A helical tyrosine, offering both a ring to pack against and a hydroxyl to hydrogen-bond with, stood out in the site bound on this target, a late competence development ComFB family protein from Cyanobacteriota. The binder was a 120-residue nanobody (VHH).

Target sequence: MSFINKPVPHYLNAMEQLAIEEIEQQLEKLPKNIAQSINKHEAIAYTLNRLPPLYATTLEGYSWQQQRARETLKDLISKAASWGIKAAQRKRKACSYGSATTF

Starting nanobody: QVQLQESGGGLVQAGGSLRLSCAASGSVSNVIFNGWYRQAPGKQRELVAAISSDGITKYANSVKGRFTISRDNAANTVYLQMNSLKPEDTAVYYCNVLLRNELGLPILYWGQGTQVTVSS

Modelled complex:
């Protein structure tokens, strides 16, 4: 069966979806050659490190925290995503040898 | 991307039954939870029922014993059987799915909603 066999996680950070959505929206506003050069995983990591985590242990907690964050943290998420994209741009010349330890 | 479409809503008399369906299309994999929520006018959206990838169910106290969530994995469809309906069940019902995308990030997708109206 293709649908299930993964354990239900104990915790999920509801901020992760909000961060990637904002990063993708901001990348769409950049020239394609620049947007394509940005490592999205690095931008996400930099962005999340500047945002409060929103860990939840239940579906309803997850969805509720996301709704509140969309209503109250939009500017904070936008600023963090902008910074994360800029930080990932600065690393575009990073040593290629280091990629062997990438998760 | 995942798209969710609810169906099965409508007008029903108190004591009646309805079955809601939530059909998922797109790249549906790595599901963590499917859920049904409802929102009455002027109220916040609330959880009605959820089913985990392991098949564990949870219900709001107000619907326990009356509503049943189920999932047909082959059809990528989740159902809400609603029995013994009351006027206070009147709301727009939304399905959602929480899954991990190809980046490993949890993503919550919502349907557009279906109206359920229970008349006395």
């Amino acid at each position: 069966m293709s649908f299930i066999n993964k354990p239900v996680p104990h915790y999920l950070n509801a901020m992760e979806q909000l961060a990637i959505e904002e990063i993708e929206q901001q990348l769409e506003k950049l020239p394609k050659n620049i947007a394509q050069s940005i490592n999205k995983h690095e931008a996400i990591a930099y962005t999340l490190n500047r945002l409060p985590p929103l860990y939840a242990t239940t579906l309803e907690g997850y969805s509720w925290q996301q709704q509140r964050a969309r209503e109250t943290l939009k500017d904070l998420i936008s600023k963090a995503a902008s910074w994360g994209i800029k930080a990932a741009q600065r690393k575009r010349k990073a040593c290629s040898y280091g990629s062997a330890t990438t998760f | 991307q995942v798209q969710l479409q609810e169906s099965g809503g409508g007008l029903v008399q108190a004591g009646g039954s309805l079955r809601l369906s939530c059909a998922a299309s797109g790249s549906v994999s790595n599901v963590i939870f499917n859920g049904w929520y409802r929102q009455a006018p002027g109220k916040q959206r609330e959880l009605v029922a959820a089913i985990s990838s392991d098949g564990i169910t949870k219900y709001a106290n107000s619907v326990k014993g009356r509503f049943t969530i189920s999932r047909d994995n082959a059809a990528n469809t989740v159902y809400l059987q609603m029995n013994s309906l009351k006027p206070e069940d009147t709301a727009v019902y939304y399905c959602n799915v929480l899954l991990r995308n190809e980046l490993g990030l949890p993503i919550l997708y919502w349907g557009q909603g279906t109206q359920v109206t229970v008349s006395s």

All structures were computed, and whether a substitution strengthened, weakened or preserved binding was likewise calculated rather than measured. Numbering is sequential along each chain and follows no antibody scheme.

In the starting model, the nanobody's CDR3 loop lay against that tyrosine, target Tyr62, and reached Glu16, Gln17, Ile20 and His41. CDR1 met target Lys6, Val8, Pro9 and Leu59, while nanobody Lys58 formed a salt bridge with target Glu60. Each substitution was made in the current lead, the best design up to that point.

## Design 1: F33L

According to the model, F33L moved binding neither up nor down from the starting design. In CDR1, Phe33 had packed against target Val8 and Leu59, and the smaller leucine kept only Leu59. The aromatic ring therefore seemed dispensable, but the substitution offered no gain and was not kept.

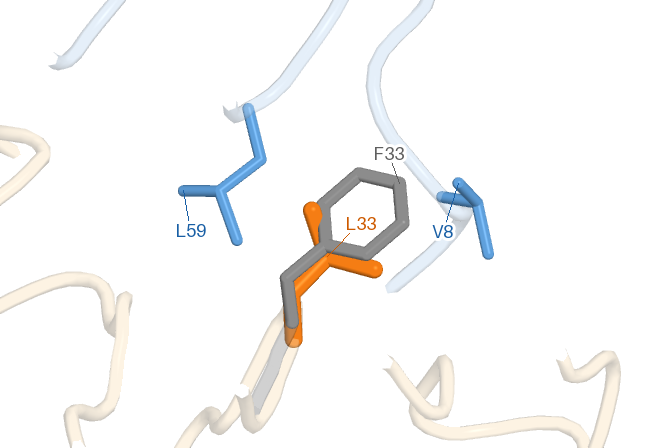
F33L is shown near target Val8 and Leu59, with the old side chain gray, the new one orange and target residues blue. Each close-up shows one of several predicted models, with close polar atoms joined by dashes; the text follows the consensus of the predictions, so the two can differ.

## Design 2: L103F

Carrying L103F, the nanobody was predicted to bind far worse than the current lead. Leu103 in CDR3 had rested against target His41, whereas the phenylalanine variant could not be placed reliably on the target. Both side chains are hydrophobic, so the size or rigid shape of the ring was the likelier problem.

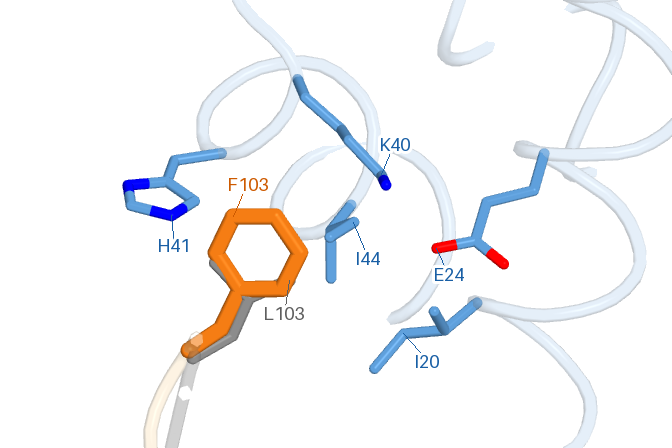
L103F is shown with target Ile20, Glu24, Lys40, His41 and Ile44.

## Design 3: N34W

N34W was assessed as probably a much worse binder. Asn34 in CDR1 had made no steady contact with the target, and tryptophan gave no dependable bound structure. Lost contacts could not explain this, although the large indole may have disturbed the nanobody's own packing.

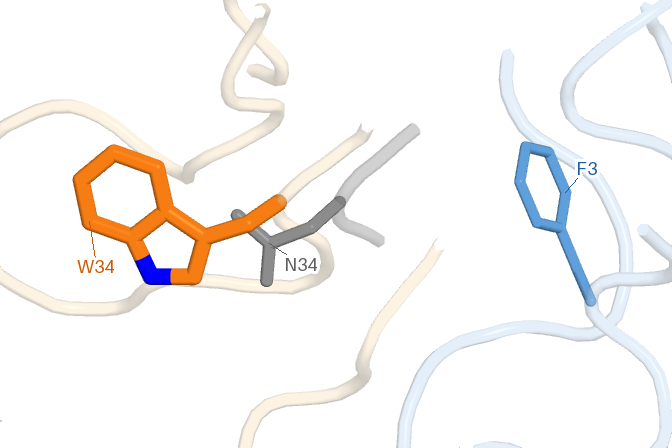
N34W is shown with target Phe3.

## Design 4: F33W

As a variant of the current lead, F33W was a stronger predicted binder. Tryptophan gave up the contact with target Val8, retained Leu59, and added Leu12, Thr57 and Thr58. Elsewhere, nanobody Ile32 gained target His10 and Leu12, and nanobody Asn96 reached target Leu59. This broader packing plausibly accounted for the improvement, and the design became the current lead.

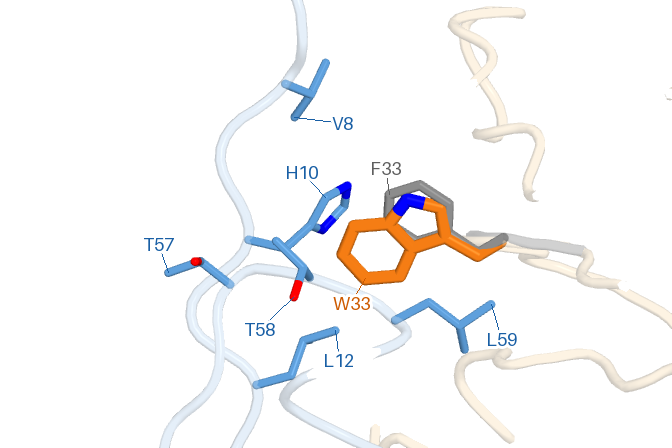
F33W is shown with target Val8, His10, Leu12, Thr57, Thr58 and Leu59.

## Design 5: L108N

The nanobody bearing L108N fell far short of the current lead in computed binding. Leu108 in CDR3 had lain against target Tyr62 and Ser63, with its backbone hydrogen-bonded to Gln17. No convincing complex emerged with asparagine. That residue could in principle make the same backbone bond, which suggested that nonpolar cover for the tyrosine was what had been lost.

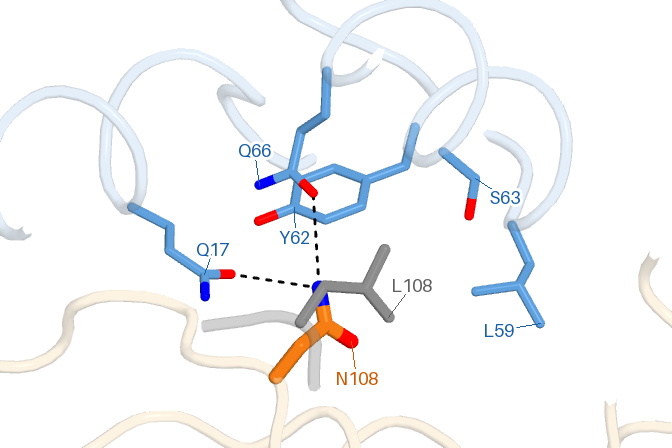
L108N is shown with target Gln17, Leu59, Tyr62, Ser63 and Gln66.

## Design 6: N101Q

Under N101Q, predicted affinity dropped steeply. Asn101 in CDR3 had no persistent partner on the target, yet lengthening it by one methylene left the binding mode uncertain. The contacts offered no explanation. Asparagine often stabilizes turns, so it may have helped to shape the loop.

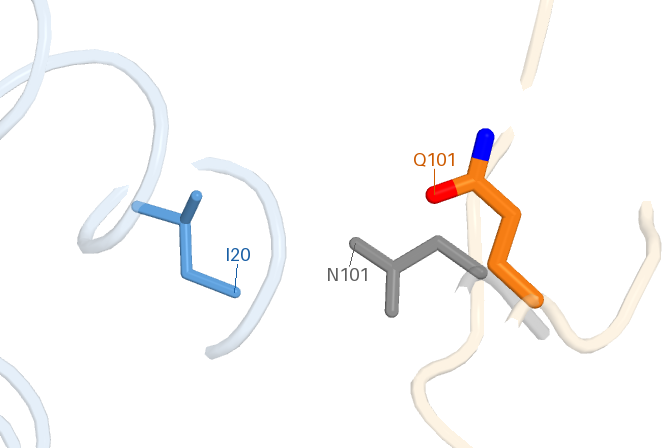
N101Q is shown with target Ile20.

## Design 7: G35R

In the model, binding after G35R moved sharply downward relative to the current lead. Gly35 in CDR1 had only grazed target Leu59, and the arginine variant had no reliable placement. A long, charged side chain probably found too little room beside this hydrophobic part of the interface.

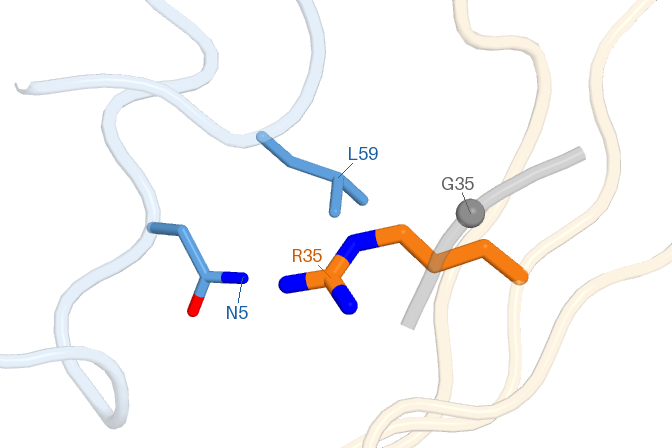
G35R is shown with target Asn5 and Leu59.

## Design 8: V31I

Carrying V31I, the nanobody was expected to bind much like the current lead. Neither side chain held a steady target contact at this CDR1 position. Nearby, nanobody Ile32 exchanged target His10 for Pro9, nanobody Trp33 picked up target Val8, and nanobody Ser53 gained a hydrogen bond to the backbone of target Lys6. These adjustments brought no net benefit, and Val31 stayed.

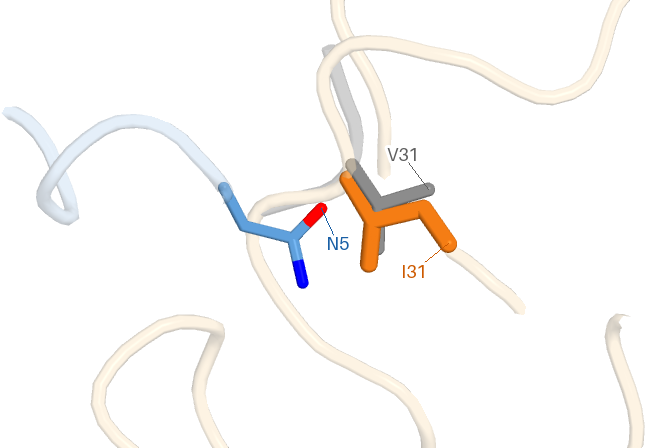
V31I is shown with target Asn5.

## Design 9: R100Y

The calculation marked R100Y as probably a better binder. Arg100 in CDR3 had scarcely reached target Leu12, whereas tyrosine packed against both Leu12 and Lys6. A neutral ring can lie along leucine and the aliphatic stem of lysine, and may also have relieved repulsion between positive charges.

The nanobody shifted on the target as well. Its Ile32 traded target His10 and Leu12 for Val8 and Pro9, its Trp33 gained Val8, and its Asn96 left Leu59, so the benefit may not have been purely local. The design, now F33W+R100Y, became the current lead.

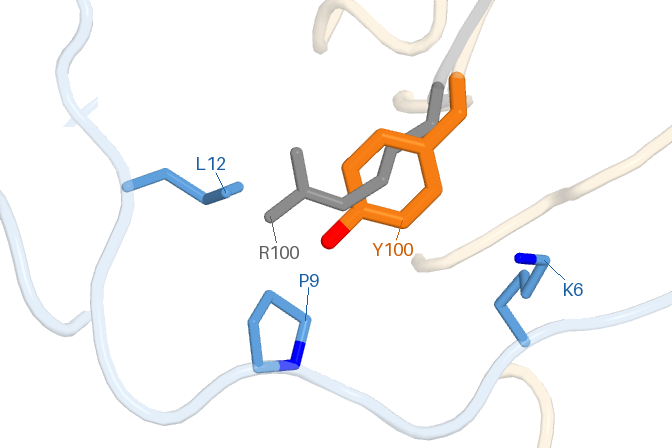
R100Y is shown with target Lys6, Pro9 and Leu12.

## Design 10: S53T

The S53T variant of the current lead was modelled as a weaker binder. Ser53 in CDR2 had touched target Asn5 and hydrogen-bonded to the backbone of Lys6. Threonine lost both interactions and merely brushed target Val8. Although it retained a hydroxyl, its extra methyl group probably hindered a close approach to the target backbone.

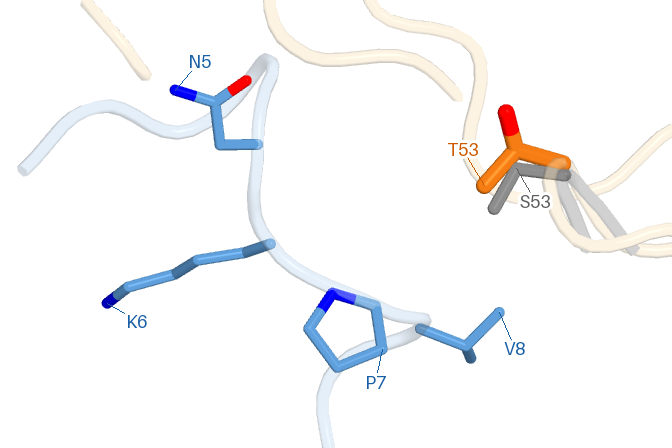
S53T is shown with target Asn5, Lys6, Pro7 and Val8.

## Design 11: L98W

With L98W, the nanobody greatly underperformed the current lead in predicted binding. Leu98 in CDR3 had nestled against target Leu59 and Tyr62, and tryptophan yielded no trustworthy complex. The indole was presumably too large for that space.

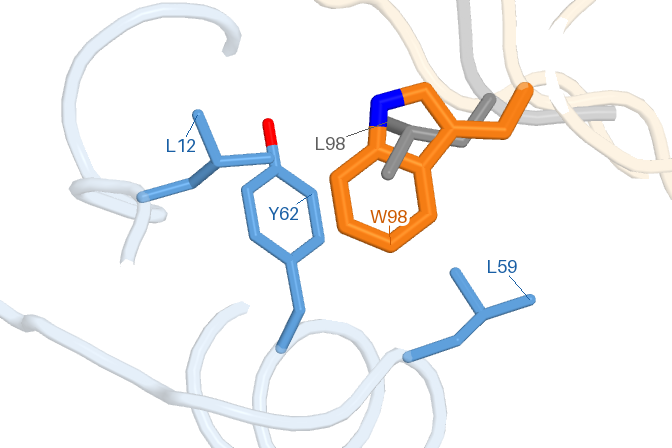
L98W is shown with target Leu12, Leu59 and Tyr62.

## Design 12: L98S

Under L98S, computed affinity fell far below that of the current lead. The leucine's packing against target Leu59 and Tyr62 again gave way to an unresolved binding mode. Small, polar serine would leave those surfaces poorly covered. Together with the tryptophan result, this implied a need for a hydrophobic side chain of moderate size.

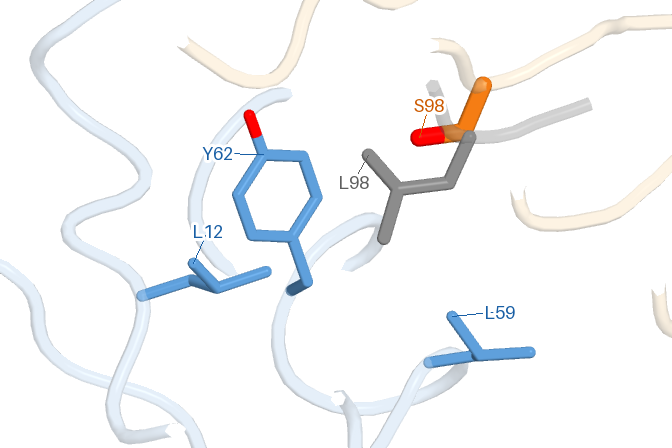
L98S is shown with target Leu12, Leu59 and Tyr62.

## Design 13: L103Y

The model placed binding after L103Y far below that of the current lead. By this stage, nanobody Leu103 packed against target Ile20, Lys40 and His41, with a backbone hydrogen bond to His41. Tyrosine kept that packing and added target Ile44 and a hydrogen bond to Lys40, but the bond to His41 disappeared, and nanobody Ile32 lost target Val8.

These contacts did not readily explain so large a decline. Since phenylalanine had also fared badly, an aromatic ring here may have strained the fit of the loop. Touching more of the target did not ensure a better prediction.

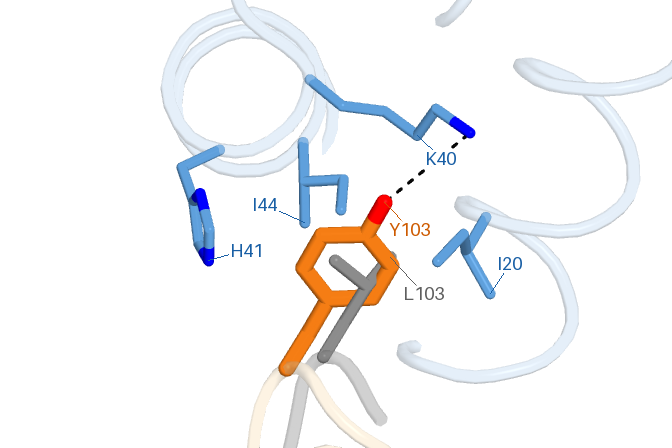
L103Y is shown with target Ile20, Lys40, His41 and Ile44.

## Design 14: W33I

Carrying W33I, the nanobody was predicted to bind better than the current lead. Trp33 had contacted target Val8 and Leu59, and isoleucine retained only Leu59. Nanobody Ile32, Leu98 and Leu103 also lost their packing against target Val8, Leu59 and His41, respectively. In exchange, nanobody Val28 packed against target Met1, and both Val28 and Asn30 formed backbone-to-backbone hydrogen bonds with target Ser2.

The compact, β-branched isoleucine may have favored an extended CDR1 able to pair with the target's N-terminus. Size alone could not explain this position, because leucine had matched phenylalanine and tryptophan had surpassed it. Those comparisons preceded R100Y, however, and tryptophan's broader packing had since receded. Ile33 was carried forward with Tyr100.

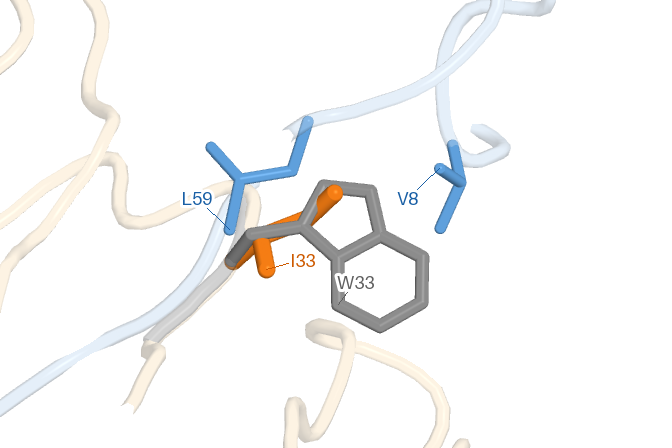
W33I is shown with target Val8 and Leu59.

## Design 15: L105D

L105D was judged likely to be a far worse binder. Leu105 in CDR3 had covered target Glu16 and Ile20, and the aspartate variant produced no credible bound arrangement. It probably paid twice, by losing nonpolar contact with the isoleucine and by bringing a negative charge beside the glutamate.

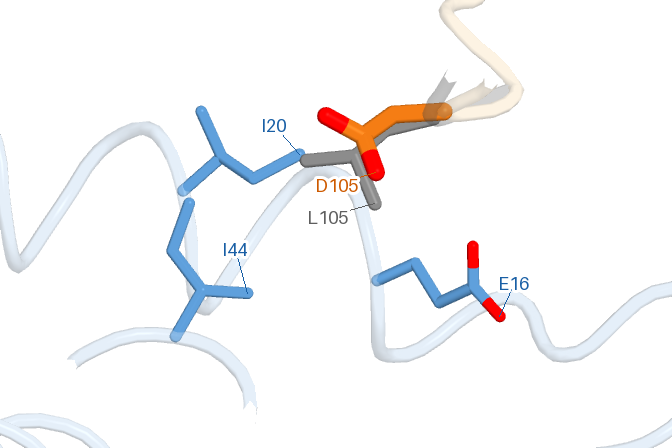
L105D is shown with target Glu16, Ile20 and Ile44.

## Design 16: I32R

As a variant of the current lead, I32R was a much weaker binder in the model. Ile32 in CDR1 had packed against target Ile4 and Pro9. Arginine instead touched target Val8 and hydrogen-bonded to the backbone of Pro9, while the contacts of nanobody Val28 and Asn30 with target Met1 and Ser2 vanished. The isoleucine apparently helped to hold the target's N-terminal segment in place, a role the new hydrogen bond did not fill.

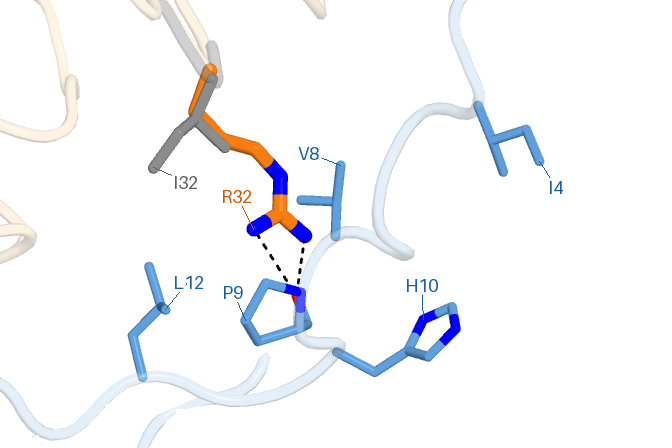
I32R is shown with target Ile4, Val8, Pro9, His10 and Leu12.

## Design 17: I107F

The nanobody bearing I107F roughly matched the current lead in predicted binding. Ile107 in CDR3 had contacted target Gln17, and phenylalanine extended this to Ile20. Nanobody Leu98 gained target Leu12, while nanobody Leu103 lost target Lys40. The gains and the loss seemed to offset one another, and Ile107 was retained.

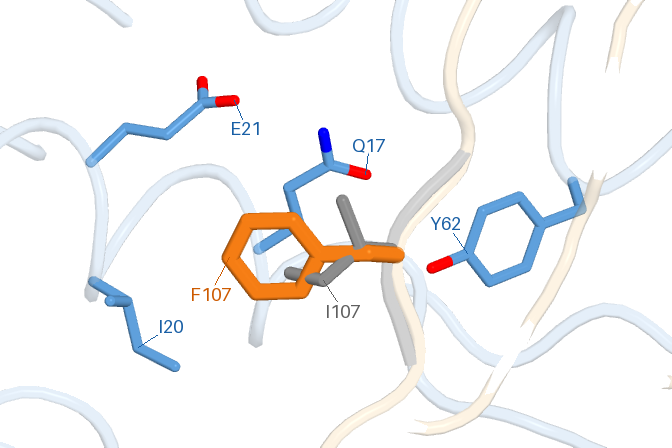
I107F is shown with target Gln17, Ile20, Glu21 and Tyr62.

## The final design and the target's preferences

The best design was Design 14, which differed from the start by F33I+R100Y, position 33 having passed through tryptophan. Its predicted binding was far better than that of the starting nanobody, and its interface was modelled with confidence.

Final nanobody: QVQLQESGGGLVQAGGSLRLSCAASGSVSNVIINGWYRQAPGKQRELVAAISSDGITKYANSVKGRFTISRDNAANTVYLQMNSLKPEDTAVYYCNVLLYNELGLPILYWGQGTQVTVSS

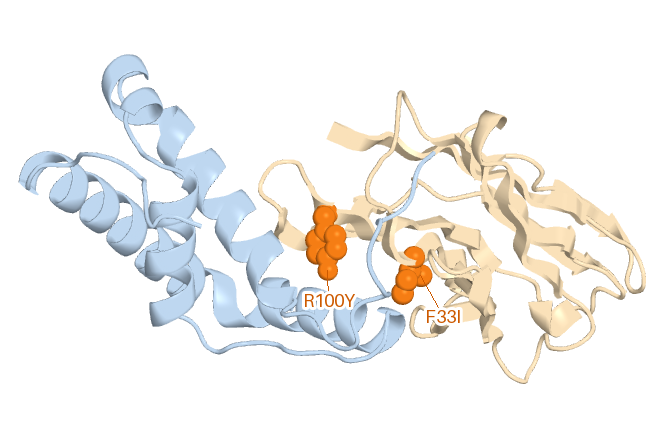
The whole final complex is shown with the target pale blue, the nanobody pale orange and the side chains of F33I+R100Y as orange spheres.

On the target's helices, the predictions favored medium-sized aliphatic side chains from CDR3: Leu98 and Leu108 against target Tyr62, and Leu103 and Leu105 against target Ile20. Nanobody position 107 accepted either isoleucine or phenylalanine. Nanobody Pro106 on target Tyr62, Tyr37 on target Leu59, Glu60 and Ser63, and the salt bridge from Lys58 to target Glu60 also belonged to this surface, although none was varied.

Along the target's N-terminal segment, the predictions favored nonpolar packing combined with backbone pairing. Nanobody Tyr100 laid its ring against target Ile4, Lys6 and Leu12, and nanobody Ile32 met target Ile4 and Pro9. With nanobody Ile33 resting on target Leu59, the backbones of CDR1 Val28, Asn30 and Val31 paired with target Ser2, and that of Val31 also with Ile4.

The predictions argued against charged side chains at nanobody positions 32, 35 and 105, small polar ones at 98 and 108, and aromatic bulk at 34, 98 and 103. They also favored leaving Ser53 and Asn101 alone, since even one added carbon at either position lowered the expected binding.